# Mutating a minibinder against FliW

The target is the flagellar assembly factor FliW from Candidatus Marinimicrobia.

Target sequence: MNKPAMNPGTASEKRPQFRFDEDKGIALEFPLGIPGFEDLHNFHLYELLDYPRFAFLVADEERQVAMLLLDPQVLAQHDAIKIPGEKLTQVSLAKDDEICTFLVLRLNHQLGRLTANLRAPIVVSTRLRTGHQIILDDDSLPISYALMEDDTSGKVNANNENVRSIDVLKQSSPNASTGGR

Starting minibinder sequence: MSARVSSVEVESSDDELDFTVRLTDGNTYEFSYDKDDGLIGVFFLPVEPGKPLIVIIIPNDDGTYSYRFFRFPD

Folding the sequences together gives this model.
Amino acid sequence: MNKPAMNPGTASEKRPQFRFDEDKGIALEFPLGIPGFEDLHNFHLYELLDYPRFAFLVADEERQVAMLLLDPQVLAQHDAIKIPGEKLTQVSLAKDDEICTFLVLRLNHQLGRLTANLRAPIVVSTRLRTGHQIILDDDSLPISYALMEDDTSGKVNANNENVRSIDVLKQSSPNASTGGR
Amino acid sequence: MSARVSSVEVESSDDELDFTVRLTDGNTYEFSYDKDDGLIGVFFLPVEPGKPLIVIIIPNDDGTYSYRFFRFPD
């Protein structure tokens, strides 16, 4: 889990560019898991404080399994990403169950692309505190929709930077045994 | 037309990467990535209301760190 860093030793410290409040996460059960993570059932959903169209979904059992989610309303084609009632019924939901819909963002760092899967939204029932990833039947919806452009990129050598050392407080890593996902 | 990144400065310490990012409109943004987690860093810079600049930081197997900046199209 990435967390915002706070450096209390700098006089120009601004509020972190983005963070979420771990104490205000919403516990969700995914009874069927998520495709690729079918054995993970307990998650927390965190809203990003300054960017409410984005959220993090973090697996409780393996906190290194985290997904960045996007509110489809930021897309011009958001109307095409509607969950049919029969798909909701298949997971024991109705349209009036206070459903929130999210798209999963994926990073392909080899190709420099941040893409959204428009064909497999995650639906969350705030009433039931459950979530499901629903596969839509519309083959015209892309699985890897490029919603953002590259601006710049670079690489940093952690051990030979031409920079001064700074004293900062460390935080413990969550679980370092992350060979799975 | 939205501003673009004009420079990226990174200071590396034992525990952090400290970024200073300047845009073509003269604005500057600072943030820190914590190395100890070994996780992908995701940072949002409020360069425009509702259209953040997203920074992705990836720790590589060789001990280096790759970073990429993504922006919403105009």

Every structure and binding outcome described here was computed, and none was measured in an experiment.

(1) The first variant put Pro52Gln into the starting design, which served as the reference, meaning the best design so far. Binder Pro52 sat in a loop and rested against target Tyr51. The short version for Pro52Gln: worse predicted binding. The variant could not be placed reliably on the target, so there were no new contacts to interpret. Proline stiffens a loop and fits well against aromatic rings, and losing either property may have mattered. Pro52 stayed.

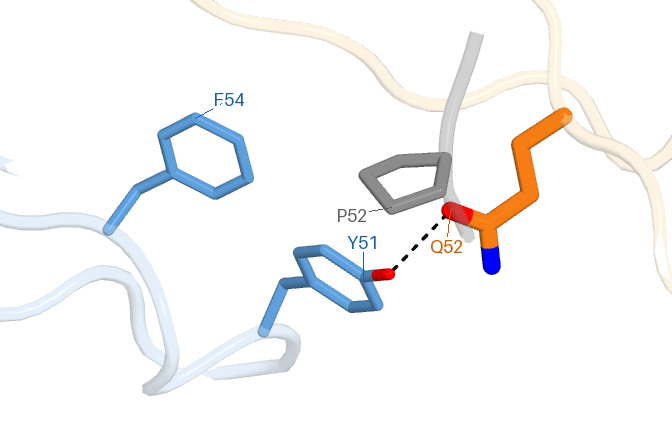
Pro52Gln near target Tyr51 and Phe54, with the old side chain gray, the new one orange and target residues blue. These views use one predicted model apiece and draw its polar contacts as dashes; some don't hold up in repeat predictions, and the text doesn't count them.

(2) Next came Ser12Ala/Pro46Asp/Tyr67Phe. Binder Ser12, in strand 1, grazed target Asn157 and Glu161, and loop residue Pro46 grazed target Gln17 and Tyr51. Tyr67, in strand 6, lay along target Ser153 to Val156 and shared a backbone hydrogen bond with Gly154. Think of this combination as neutral for predicted binding. Phe67 preserved the tyrosine's contacts, suggesting that the hydroxyl was dispensable, while Ala12 and Asp46 remained peripheral. The reference was unchanged.

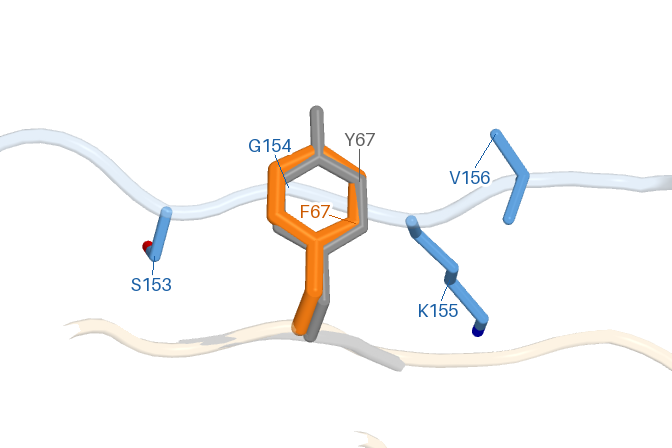
Tyr67Phe beside target Ser153 to Val156, with the old binder laid onto the new pose.

(3) Leu39Gly/Arg68His changed a loop leucine that brushed target Gln64 and a strand 6 arginine that touched target Gly112 and Ser153 and formed a salt bridge with Asp150. Put simply, the pair was predicted to make the binder stick more tightly. The pose shifted, His68 kept only the Ser153 contact, and Gly39 had no stable partner. These contacts did not explain the gain, and neither mutation could be credited alone. Both entered the reference.

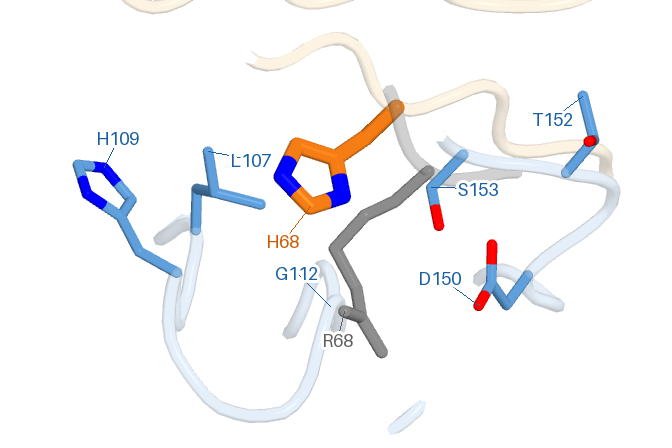
Arg68His among target Leu107, His109, Gly112, Asp150 and Ser153.

(4) Phe70Lys replaced a strand 6 ring nestled among target Leu107, Gly112, Arg113, Leu114, Met148 and Asp150. Basically, Phe70Lys pushed predicted binding downward. The lysine made a salt bridge with target Asp150 and a hydrogen bond to the Gly112 backbone, but lost touch with Leu107, Arg113 and Leu114. The new polar bonds probably could not repay the loss of hydrophobic packing, since a charged group must shed water to form them. Lysine was not kept.

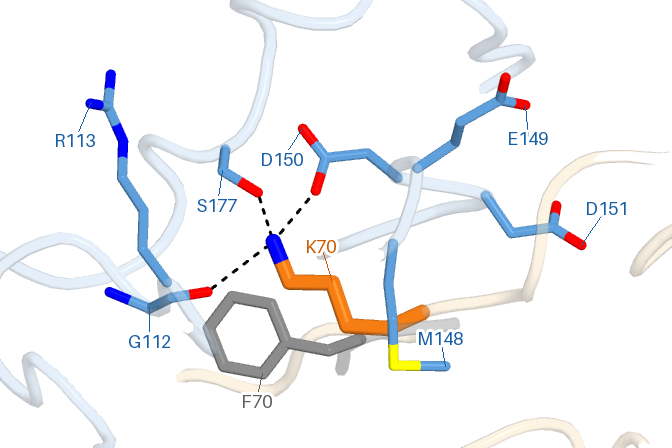
Phe70Lys with target Gly112, Arg113 and Met148 to Asp151.

(5) Asp74Ala removed the acidic side chain from the binder's last residue, which had no lasting contact with the target. Versus the reference, Asp74Ala was predicted to bind equally well. Alanine found no partner either, as might be expected at a free chain end. A salt bridge appeared elsewhere, between binder Asp62 and target Lys155, without a net benefit. Asp74 stayed.

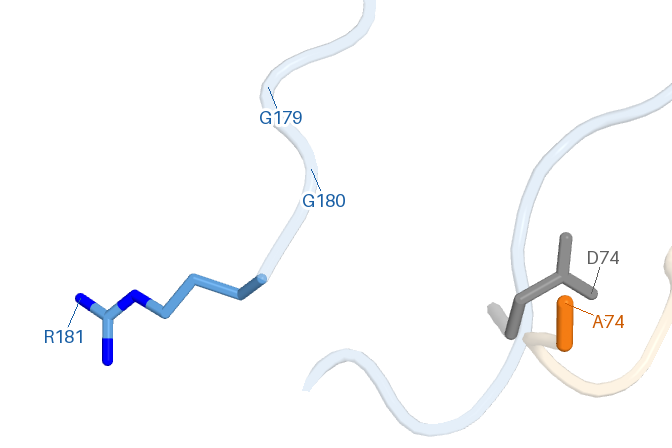
Asp74Ala with target Gly179, Gly180 and Arg181.

(6) Asn60Pro altered a strand 5 residue that only skimmed target Lys155. The short version for Asn60Pro: binding was predicted to weaken. Pro60 lay marginally against target Ala158, and binder Gly63 gained a backbone hydrogen bond there. However, binder Val5 lost its hydrogen bond to target Asp151, and Arg71 lost its packing against target Glu149 and Asp151. Proline lacks a backbone NH and may have distorted the strand, unsettling distant contacts. It was dropped.

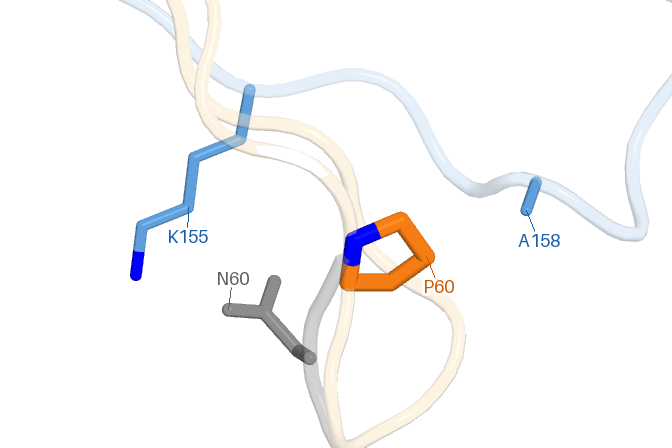
Asn60Pro near target Lys155 and Ala158.

(7) In Leu45Ala/Ile58Arg, the strand 4 leucine had made glancing contact with target Tyr51, while the strand 5 isoleucine had pressed against target Leu107 and His109. Think of the pair as making no difference to modelled binding. Ala45 still grazed Tyr51. Arg58 gave up Leu107 but stayed against His109 and hydrogen-bonded to it, and binder Asp37 and Val42 picked up target Gln17. Gains and losses may have cancelled, and the reference stood.

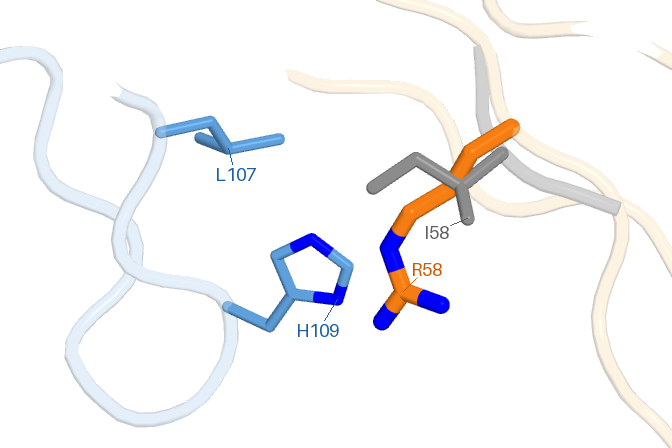
Ile58Arg beside target Leu107 and His109.

(8) Glu30Arg reversed the charge of a strand 3 residue that scarcely reached target Met6. Put simply, the binder was expected to stick just as before. Arg30 made no persistent contact with the target, so the position was probably too peripheral for its charge to matter much. Glu30 was retained.

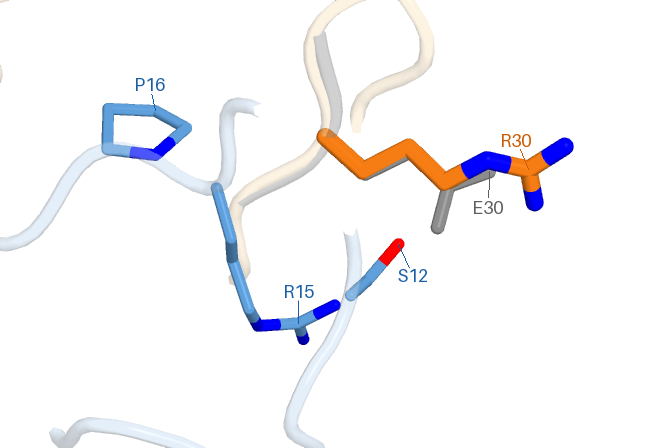
Glu30Arg with target Ser12, Arg15 and Pro16, the old binder laid onto the new pose.

(9) Ser12Asn/Tyr67Gln changed a serine at the fringe of target Ala158 and Asn160 to Asn162, together with the tyrosine lying along target Ser153 to Val156. Basically, the pair pushed computed binding downward. Asn12 packed against target Ala158 and hydrogen-bonded to its backbone. Gln67 held on to target Gly154 but lost Ser153, Lys155 and Val156. Since phenylalanine had preserved those contacts, the missing ring was a plausible cause, although it was not tested alone. Neither mutation was kept.

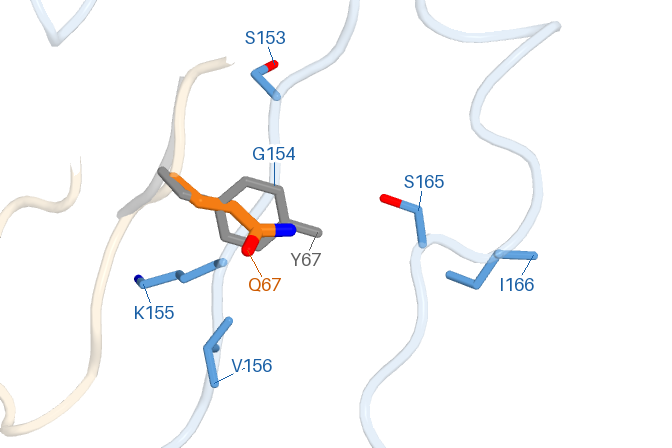
Tyr67Gln with target Ser153 to Val156, Ser165 and Ile166.

(10) Val10Ile/Phe44Leu made two hydrophobic swaps. Binder Val10, in strand 1, touched target Val156, and Phe44, in strand 4, sat among target Phe18, Leu48, Tyr51 and Phe54. Versus the reference, this variant was predicted to bind about equally well. Ile10 still met Val156. Leu44 lost Phe18 but kept the rest of the patch and added a backbone hydrogen bond to Tyr51. Both sites seemed to tolerate another nonpolar shape, and the reference remained.

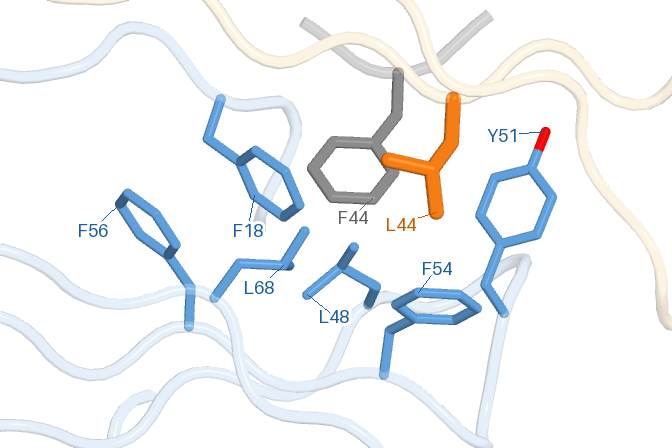
Phe44Leu among target Phe18, Leu48, Tyr51, Phe54, Phe56 and Leu68.

(11) Glu9Phe put a ring on strand 1, where the glutamate had lightly touched target Arg164 and Ser165. The short version for Glu9Phe: no expected change in binding. Phe9 settled against both residues, but the pose moved, and binder Pro52, Ile56 and Ile58 lost contact with target Phe54, Leu107 and His109, respectively. Packing gained in one place was apparently paid for in another. Glu9 stayed.

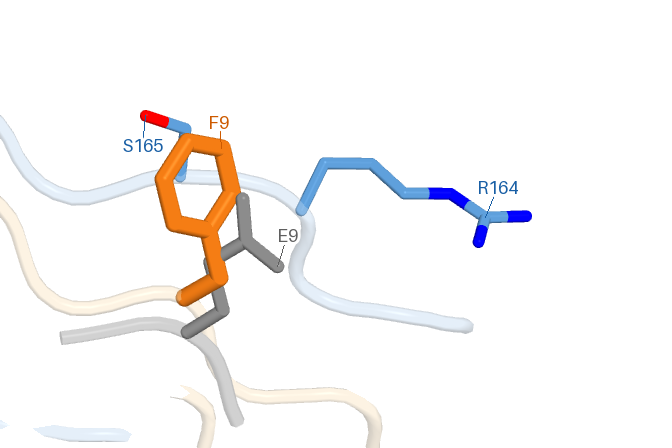
Glu9Phe beside target Arg164 and Ser165.

(12) Arg4Gln/Asn27Trp/Glu30Arg involved a loop arginine that brushed target Asp151 and Ser172, plus two strand 3 residues: Asn27, with no regular partner, and Glu30, just within reach of target Met6. Think of this trio as a large downgrade to predicted binding. No trustworthy pose emerged, so contacts could not explain it. Glu30Arg had been neutral alone, which cast suspicion on the other mutations or on the combination. All were discarded.

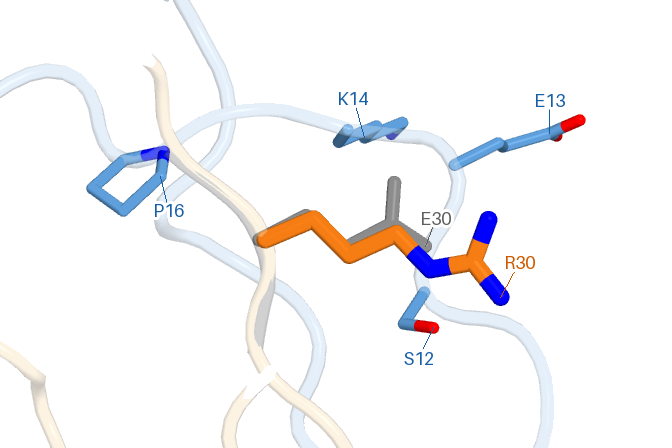
Glu30Arg with target Ser12, Glu13, Lys14 and Pro16, the variant laid onto the earlier design's pose.

(13) Ser12Val changed only the strand 1 serine that skirted target Ala158 and Asn160 to Asn162. Put simply, Ser12Val made the modelled binder stick more tightly. Val12 now packed against target Ala158. Valine favors strands and offers a compact nonpolar surface to an alanine methyl group, and either feature may have helped. Asparagine had also reached Ala158 in variant 9, but the accompanying mutation obscured its effect. Val12 joined the reference.

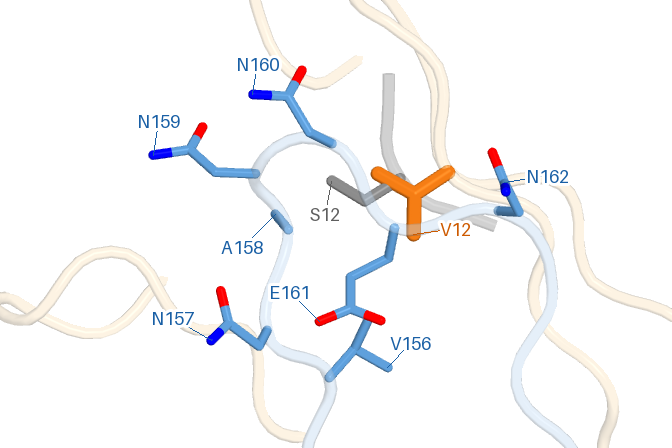
Ser12Val alongside target Val156 to Asn162.

(14) Phe70Leu returned to the strand 6 ring surrounded by target Leu107, Gly112, Arg113, Leu114, Met148 and Asp150. Basically, Phe70Leu pushed predicted binding sharply upward. Leucine exchanged target Gly112 for Glu149 and kept the other neighbors. In the shifted pose, binder His68 packed against and hydrogen-bonded to target Asp150, and binder Phe72 reached target Leu147. Read beside the lysine result, this suggested a pocket that needed a hydrophobic occupant but let the strand seat better with a smaller one. Leu70 was carried forward.

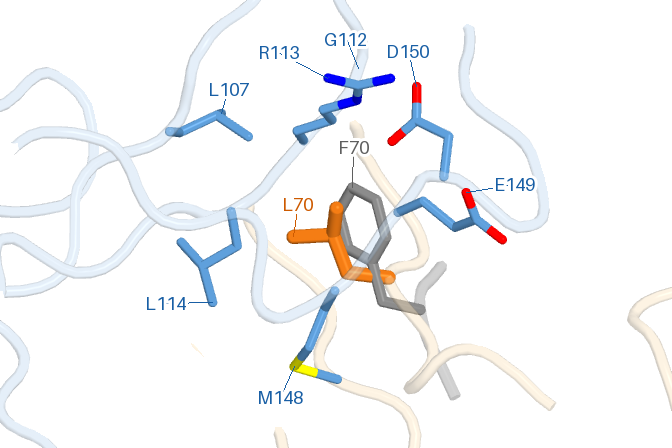
Phe70Leu among target Leu107, Gly112 to Leu114 and Met148 to Asp150.

(15) Arg4Phe/Gly39Leu/Ile56Tyr followed. In the reference, loop residue Arg4 leaned on target Asp151, loop residue Gly39 shared a backbone hydrogen bond with target Arg15, and Ile56 in strand 5 touched target Leu107. Versus the reference, the trio was predicted to bind better. Phe4 stayed on Asp151, the restored Leu39 traded the Arg15 bond for packing against target Gln64, and Tyr56 spanned target Leu107 and Leu114. Broader nonpolar coverage may have helped, though no mutation was isolated. All three were adopted.

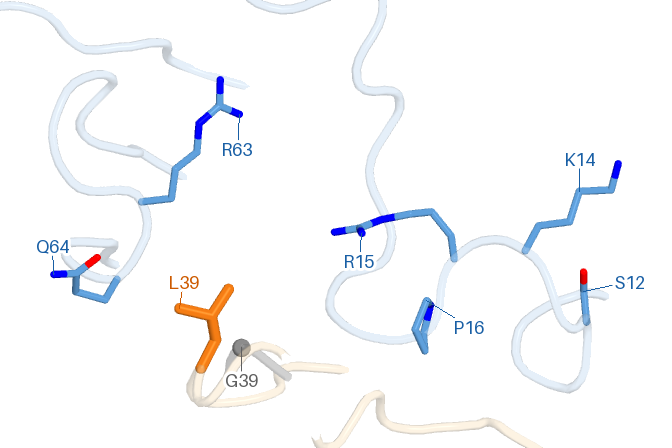
Gly39Leu with target Lys14, Arg15, Pro16, Arg63 and Gln64.

(16) Phe31Val/Tyr33Ile/Tyr65Met replaced three aromatic residues. In strand 3, Phe31 grazed target Thr10 and Tyr33 had no steady partner. In strand 6, Tyr65 touched target Ala158 and shared a backbone hydrogen bond with Val156. The short version for this set: worse computed binding. Met65 kept both interactions, Val31 and Ile33 made no lasting contact, and binder Tyr67 slipped off target Val156 while other residues gained Ala158. The contacts gave no clear explanation; the rings may have supported the binder's own fold. The reference stood.

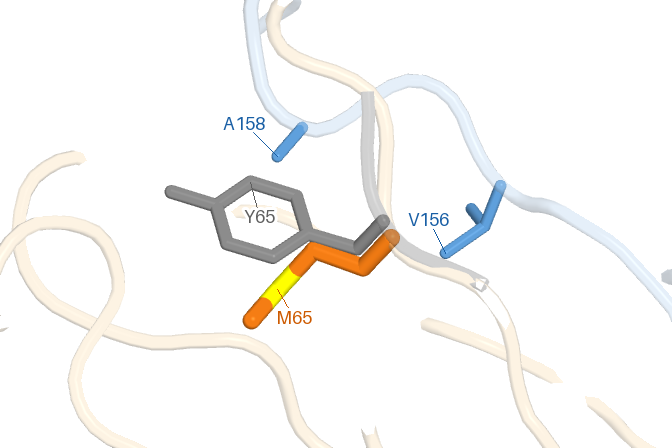
Tyr65Met beside target Val156 and Ala158.

(17) Val12Arg/Ile40Ser/Pro46Asp changed the valine resting on target Ala158 and two loop residues: Ile40, without a stable target contact, and Pro46, which skimmed target Tyr51. Think of this combination as a downgrade to expected binding. Arg12 packed against target Ala158 and Asn159, Asp46 hydrogen-bonded to Tyr51, and Ser40 remained unengaged. As the pose shifted, however, binder Phe4 and Val5 lost their hold on target Asp151. That loss may have outweighed the gains, but no single mutation could be blamed. None was kept.

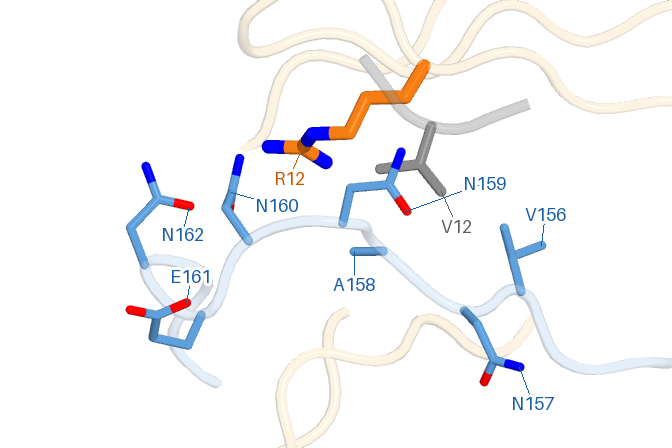
Val12Arg alongside target Val156 to Asn162.

The best design overall was variant 15, which had a confidently modelled interface and was predicted to bind far better than the start. It carried Arg4Phe/Ser12Val/Ile56Tyr/Arg68His/Phe70Leu, with position 39 back at its original leucine.

Final sequence: MSAFVSSVEVEVSDDELDFTVRLTDGNTYEFSYDKDDGLIGVFFLPVEPGKPLIVYIIPNDDGTYSYHFLRFPD

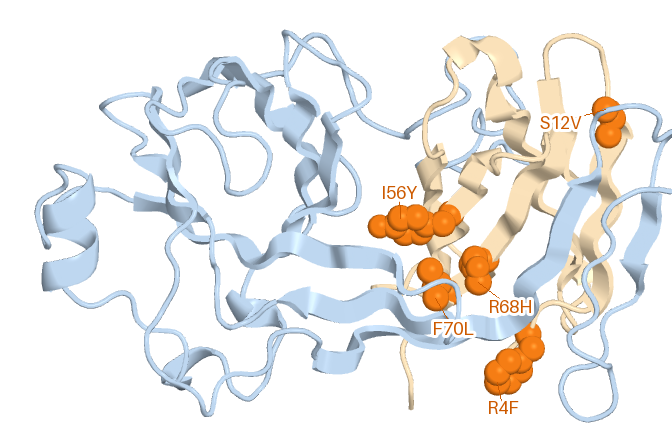
The final complex, with the target pale blue, the binder pale orange and side chains that differ from the start as orange spheres.

Against FliW, the predictions favored a binder whose strand 6 paired with target Glu149 to Val156 through the backbones of binder positions 65, 67, 69 and 71. The clearest side-chain preference was at binder position 70, where leucine did much better than phenylalanine among target Leu107, Leu114 and Met148. An aromatic ring appeared useful at position 67. Binder His68 and Arg71 supplied polar partners for target Asp150 and Asp151, with binder Phe4 and Val5 also resting on Asp151.

Around that strand, the predictions favored mostly nonpolar packing: binder Val10 and Val12 against target Val156 and Ala158, and binder Ile54, Tyr56 and Ile58 across target Met148, Leu114 and Leu107. The patch around target Tyr51 accepted phenylalanine or leucine at binder position 44 and preferred proline to glutamine at 52. Of the retained mutations, only Ser12Val and Phe70Leu were tested alone.

The predictions argued against lysine at binder position 70 and proline at 60 and, less directly, against removing the ring at 67 or those at 31, 33 and 65 together. They also gave little reason to pursue a new hydrogen bond or peripheral contact at the expense of existing packing.